The target was the CRISPR-associated endonuclease Cas2 from Gammaproteobacteria. Its site was a face of β-strands and the loops bordering them, addressed by a helical minibinder of 94 residues.

Target sequence: MTTKPLWLIGYDISCPRRLRRMQRRCAEAGWPLQKSLYLLPLSHEERLTLCDELKALIEPEQDRLLCLPFAVVEGSFHLGPRDPVLLFHDDPRLADYVF

Starting binder: SNKTKEIVSTLEAVIKFLDKPKSEEEREFIEKLREIAKKVEKGEFTKEDLEEFKKAREEYIQYLKESGLYSENSIDTKASVTAYFLLLLNIYLQ

Structure prediction before any mutation:
């Protein structure tokens, strides 16, 4: 197995400039499920380094950052802007993470 | 099980992410999330509880839209994070 663990990154940022920086950095490392919610394939060491980098992009009193391990299971969903639940077990980017 | 412990830990992290309420309605919803996490931990969470939570979440999101407390982007983020909370609950019930 050569796949890296999958991490869910969520953020809530009030400043447009910080929001754009966060989005760009997350997009370099993975792909969006929704506007402010990303899946990032990272080793545990890469996650620690990235999380330090992401923390530096936020203002702690105004912004929120979430980093969680992500498990993709059969019946998993796609998050849409109006909360549609879609199954993405057919998504080729997730083929090695479905269990 | 190990899967249950992982789900509960993740639910608690989502709760912490949301735990900066500006209103009593938000505090009430956050307490509801805590009650759910406790039920999951005790093995007492049911499909009926899930359906009640779906309704409560819809009301919470609608409240946020009407409240004027948050930007549209912040509301979308809270909607997304609580949708992930729903996913975890569905996984638990499977």
């Amino acid at each position: 197995m050569t796949t890296k663990p999958l991490w869910l990154i969520g953020y809530d940022i009030s400043c447009p400039r910080r929001l754009r920086r966060m989005q760009r950095r997350c997009a370099e490392a993975g792909w969006p499920l929704q506007k402010s919610l990303y899946l990032l394939p990272l080793s545990h060491e890469e996650r620690l380094t990235l999380c330090d980098e992401l923390k530096a992009l936020i203002e702690p009193e105004q912004d929120r950052l979430l980093c969680l391990p992500f498990a993709v299971v059969e019946g998993s969903f796609h998050l849409g802007p109006r909360d549609p639940v879609l199954l993405f077990h057919d998504d080729p980017r997730l083929a090695d993470y479905v269990f | 099980s190990n899967k249950t412990k992982e789900i509960v830990s993740t639910l608690e992290a989502v709760i912490k992410f949301l735990d900066k309420p500006k209103s009593e309605e938000e505090r009430e919803f956050i307490e509801k999330l805590r009650e759910i996490a406790k039920k999951v931990e005790k093995g007492e969470f049911t499909k009926e509880d899930l359906e009640e939570f779906k309704k409560a979440r819809e009301e919470y999101i609608q409240y946020l839209k009407e409240s004027g407390l948050y930007s549209e982007n912040s509301i979308d983020t809270k909607a997304s994070v609580t949708a992930y909370f729903l996913l975890l609950l569905n996984i638990y019930l499977q």

All structures were predicted, and the effect of each swap came from comparing computed interfaces, not from measurement. In the starting model, Thr10 and Phe17 on binder helix 1 lay against the target's strands. On binder helix 4, Ser74 and Lys78 engaged target Asp12, while Tyr84 and Ile91 covered hydrophobic side chains. Each candidate was made from the best design so far, the incumbent, and its swaps were kept only if it ranked higher.

It seemed that D76I, when placed in the starting binder, was unfavorable to predicted binding. Binder Asp76 on helix 4 had only grazed target Pro81, yet with isoleucine the binder could not be placed reliably. So slight a contact did not explain the loss.

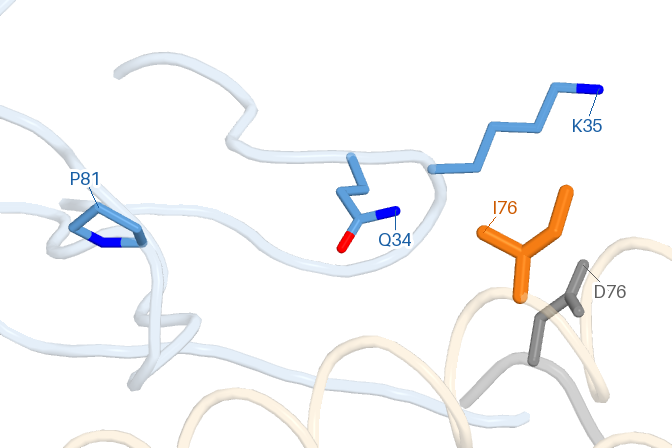
D76I near target Gln34, Lys35 and Pro81, with the old side chain in gray, the new one in orange and target residues in blue. Here and below, any dashes link polar atoms that lie close in one sampled model; the discussion ignores those that don't recur across predictions.

The binder was altered by K65R, and its predicted grip stayed about as it was. Lys65 on binder helix 3 had sat close to the like charge of target Arg82. The pose shifted and the arginine, still positive, found no lasting partner.

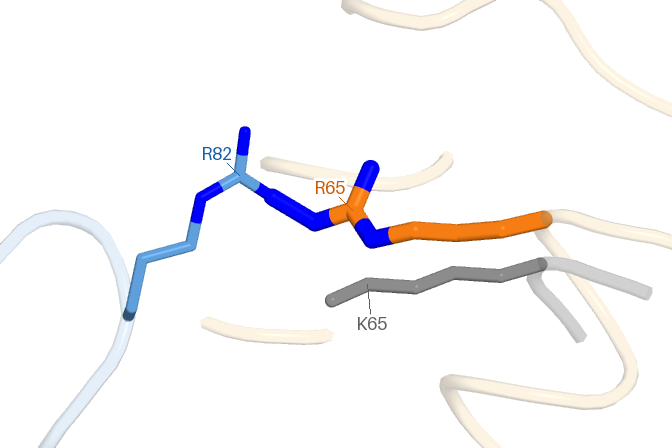
K65R beside target Arg82.

The computed binding call for T77K was a loss. Thr77 on binder helix 4 had rested against target Ser36, and the lysine variant gave no dependable complex. A long, charged side chain probably fitted poorly where a compact one had met the target.

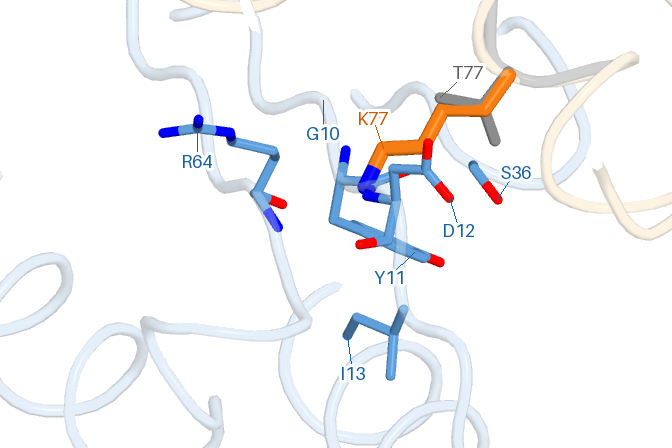
T77K laid onto the earlier design's pose, with target Tyr11, Asp12, Ser36 and Arg64.

With S74T, modelled target engagement was reduced relative to the incumbent. Binder Ser74 had donated a hydrogen bond to target Asp12, and with threonine the binding mode became uncertain. Because threonine keeps the hydroxyl, its added methyl group may have crowded the site or turned the hydroxyl away.

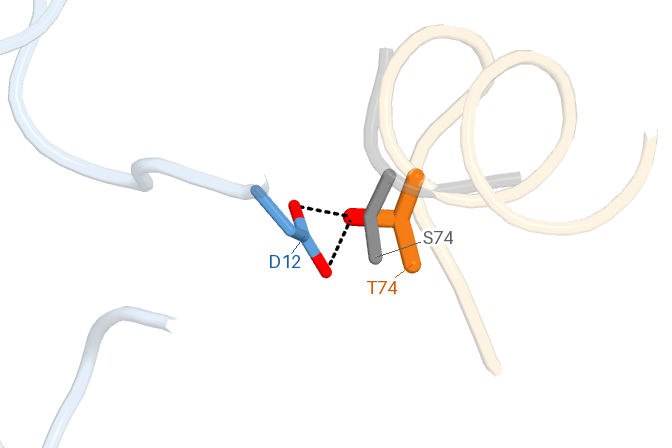
S74T beside target Asp12.

Placed in the incumbent, N73H appeared favorable to predicted binding. Asn73 on binder helix 4 had leaned on target Lys35. In a shifted pose, histidine lay against target Tyr11 and Leu19 and formed hydrogen bonds with Ser36 and the backbone of Ile13. An imidazole ring offers both a flat face and polar nitrogens, which plausibly suited this mixed patch. This candidate became the incumbent.

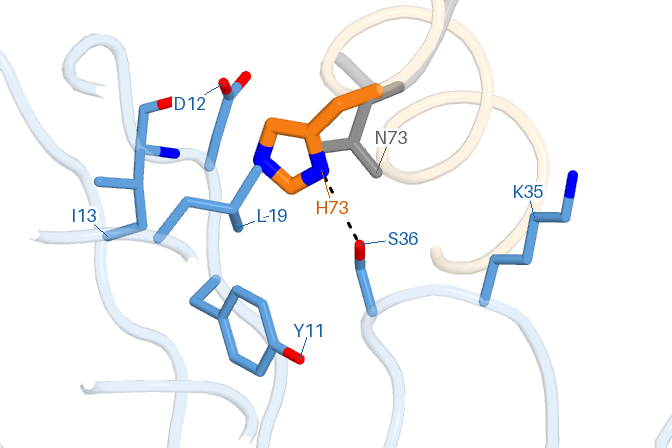
N73H among target Tyr11, Ile13, Leu19, Lys35 and Ser36.

The swap E72A left the binder's expected grip essentially unchanged. Neither glutamate nor alanine at this helix 4 position held a steady contact with the target. Binder Thr77 gained packing against target Asp12, without evident benefit, and Glu72 was retained.

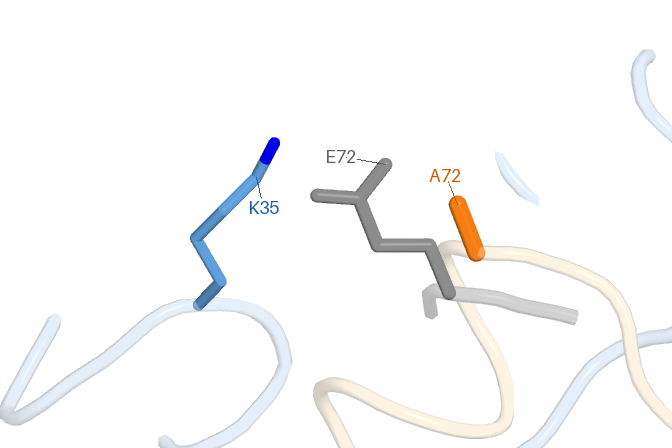
E72A near target Lys35.

For F17W together with A83L, the predicted result was a large loss. Binder Phe17 had nestled among target Gly10, Tyr11, Arg64, Leu65 and Leu66, whereas Ala83 on helix 4 had no regular partner. The candidate had no reliable placement. Enlarging the closely surrounded ring was the likelier cause, although this pair alone could not establish that.

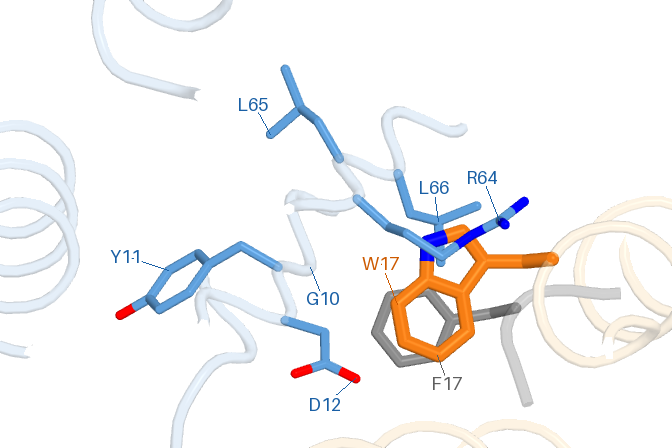
F17W among target Gly10, Tyr11, Arg64, Leu65 and Leu66.

The joint effect of E6R and Y84W was a sharp reduction in modelled engagement. Glu6 on binder helix 1 had made no persistent contact, while binder Tyr84 had covered target Leu8, Leu68 and Phe70. No trustworthy complex emerged. The indole may have been too bulky for that hydrophobic patch, but the charge reversal at position 6 could not be excluded.

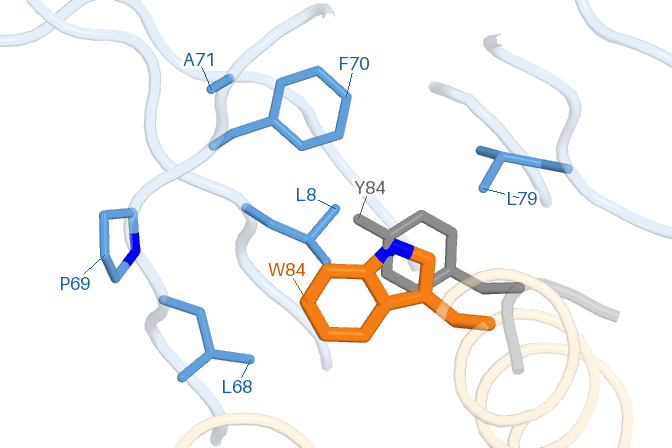
Y84W with target Leu8, Leu68, Pro69, Phe70 and Ala71.

E6H seemed inconsequential for predicted binding. The pose shifted, and where the binder's glutamate had lacked a partner, histidine only brushed target Pro69. Position 6 appeared to lie at the margin of the interface, and the swap was not kept.

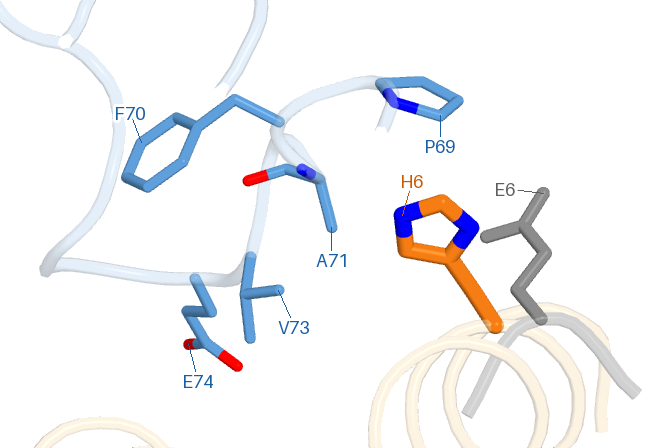
E6H near target Pro69, Phe70 and Ala71.

The binder was altered by F17W alone, and its predicted grip was greatly loosened. The fit of Phe17 against target Gly10, Tyr11 and Arg64 through Leu66 again gave way to an uncertain pose. This swap was thus sufficient for a loss like the one seen alongside A83L. Glycine leaves a shallow hollow on a sheet, and the one at Gly10 may have had room for a phenyl ring but not an indole.

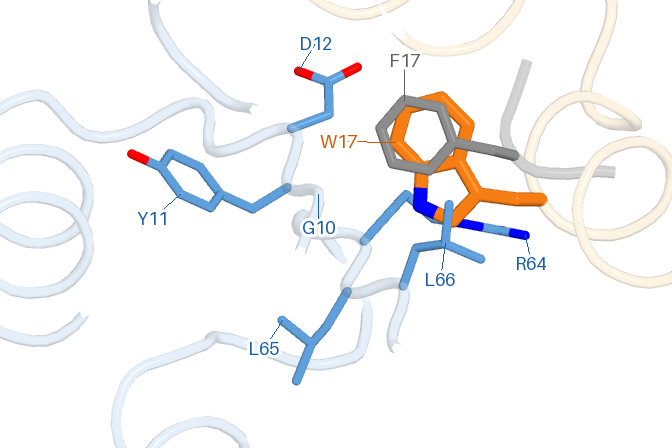
F17W against target Gly10 through Asp12 and Arg64 through Leu66.

The computed call for K16T with S80L was a heavy loss. Lys16 on binder helix 1 had scarcely reached target Arg64, while Ser80 on helix 4 had hydrogen bonded to target Gln34 and rested on Leu37. The candidate could not be positioned with confidence. Leucine removed a hydroxyl and added bulk at a close approach, a plausible cause, though neither swap was tested alone.

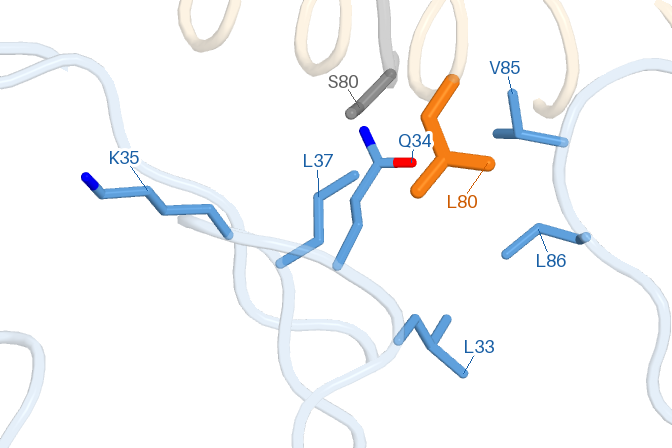
S80L near target Gln34, Lys35 and Leu37.

With Y84V and L87I, predicted engagement fell below that of the incumbent. Binder Tyr84 had spanned target Leu8, Leu68 and Phe70, but in the shifted pose valine reached only Leu8. One turn along helix 4, Ile87 met target Phe77, where Leu87 had made no steady contact, and binder Thr77 settled against target Asp12. These additions apparently did not make up for the lost aromatic coverage.

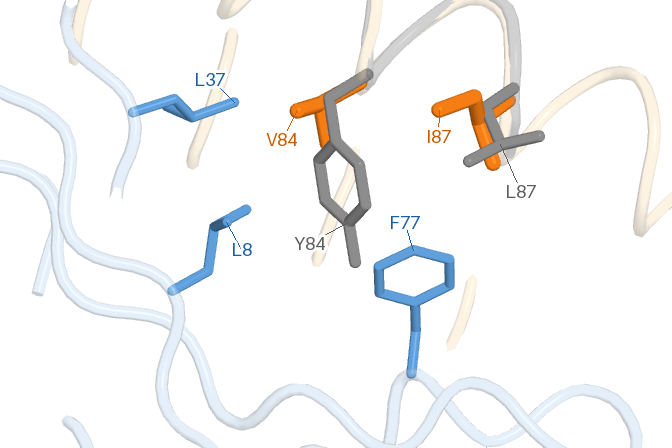
Y84V and L87I with target Leu8, Leu37 and Phe77, the old binder laid onto the new pose.

Introduced into the incumbent, L87Y was favorable to modelled binding. Unlike the unengaged leucine, binder Tyr87 lay against target Phe70 and Phe77 and hydrogen bonded to the backbone of Ala71. The longer aromatic side chain probably bridged a gap to the target's own rings. Binder Thr77 also gained packing on target Asp12, as it had in candidates that brought no improvement. L87Y was carried forward with N73H.

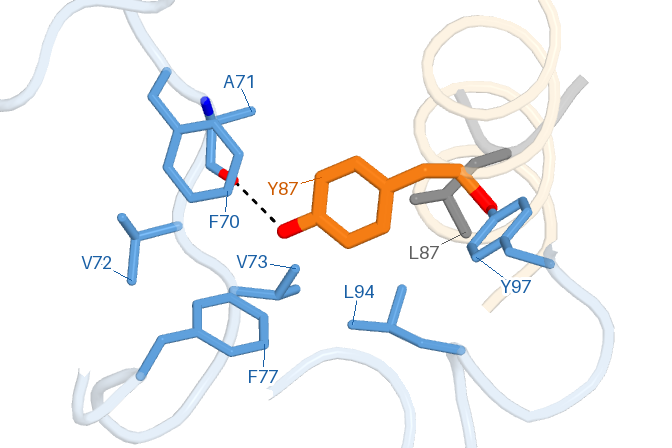
L87Y among target Phe70, Ala71, Val73 and Phe77.

The binder then received K20W and Y87W, and its computed grip remained about the same. Lys20, in a binder loop, had hydrogen bonded to the backbone of target Glu61 while lying near the positive Arg64; tryptophan instead packed against both. Binder Trp87 kept target Phe70 but exchanged Phe77 and the Ala71 bond for Leu94 and Tyr97. New packing may have replaced the lost hydrogen bonds, or the swaps may have offset each other. Neither was retained.

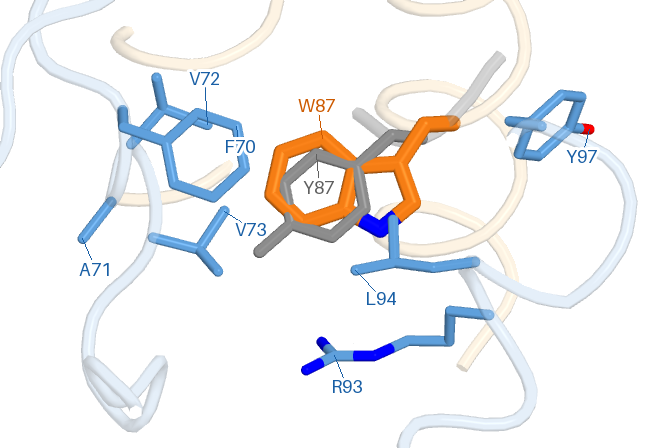
Y87W with target Phe70, Ala71, Leu94 and Tyr97.

The predicted call for Y87R combined with N90G was a loss. Binder Arg87 still touched target Phe70 and Phe77 but lacked the bond to Ala71, and binder Tyr84 lost a hydrogen bond to the backbone of target Pro69. Position 90 had no steady contact before or after. Either removing the ring or putting a flexible glycine into helix 4 could have been responsible.

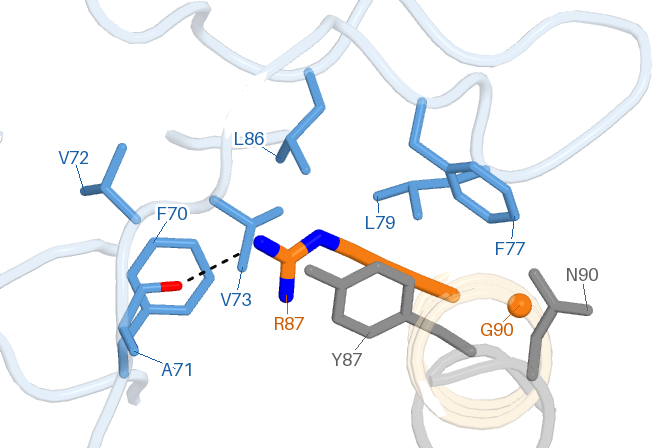
Y87R and N90G near target Phe70, Ala71, Val73 and Phe77.

Together, T10S and V14I improved modelled engagement relative to the incumbent. Both positions on binder helix 1 faced target Leu68. Serine preserved the contact that threonine had made, and isoleucine packed against the leucine where valine had barely reached it. The longer hydrophobic side chain offered a reasonable explanation, but the gain could be assigned only to the pair. Both swaps entered the incumbent.

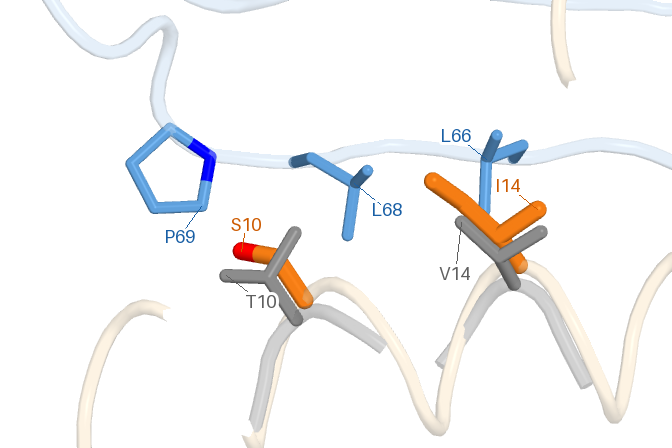
T10S and V14I facing target Leu66, Leu68 and Pro69.

K20R appeared to make little difference to predicted binding. Binder Arg20 kept the lysine's hydrogen bond to the backbone of target Glu61, added one to that of Pro60 and lay against Arg64, while binder Gln94 met target Arg93. Repulsion from the like charge of Arg64 may have cancelled these additions, and Lys20 stayed.

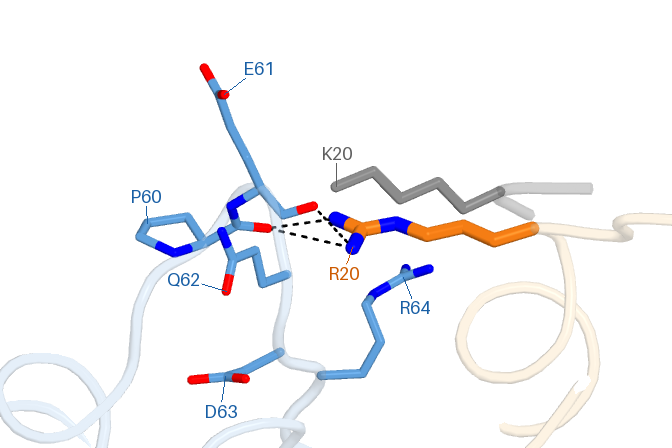
K20R beside target Pro60, Glu61 and Arg64.

The best design overall carried T10S, V14I, N73H and L87Y. It ranked far above the start in predicted binding, and its interface was modelled with confidence.

Final binder: SNKTKEIVSSLEAIIKFLDKPKSEEEREFIEKLREIAKKVEKGEFTKEDLEEFKKAREEYIQYLKESGLYSEHSIDTKASVTAYFLYLLNIYLQ

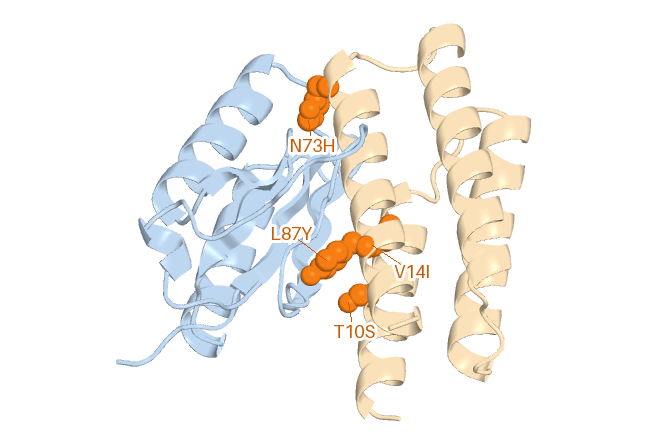
The whole final complex, with the target in pale blue, the binder in pale orange and the side chains that differ from the start as orange spheres.

Taken together, the predictions favored a binder that covered the target's strands with closely fitted hydrophobic side chains. On helix 1, this meant phenylalanine at 17 against target Tyr11 and Arg64 through Leu66, and the pairing of Ser10 and Ile14 over target Leu68. On helix 4, it meant tyrosines at 84 and 87, whose rings met the patch around target Phe70 while they hydrogen bonded to the nearby backbone, with binder Ile91 resting on target Val73.

At the more polar end of the site, the models favored histidine at 73, which combined packing with hydrogen bonds, and short polar side chains close by. Binder Ser74 and Thr77, joined by the positive Lys78, surrounded target Asp12. Binder Asp76 formed a salt bridge with target Lys35 in the final model, and binder Ser80 bonded to that lysine's backbone. Binder positions 6, 20, 65 and 72 each accepted a swap with no clear predicted benefit.

The predictions argued against tryptophan at 17, threonine at 74, isoleucine at 76 and lysine at 77. Less certainly, because they came only in paired swaps, they also disfavored leucine at 80, tryptophan or valine at 84, and arginine at 87 with glycine at 90. Added bulk tended to be favored where a side chain had fallen short of the target, and disfavored where it already fitted closely.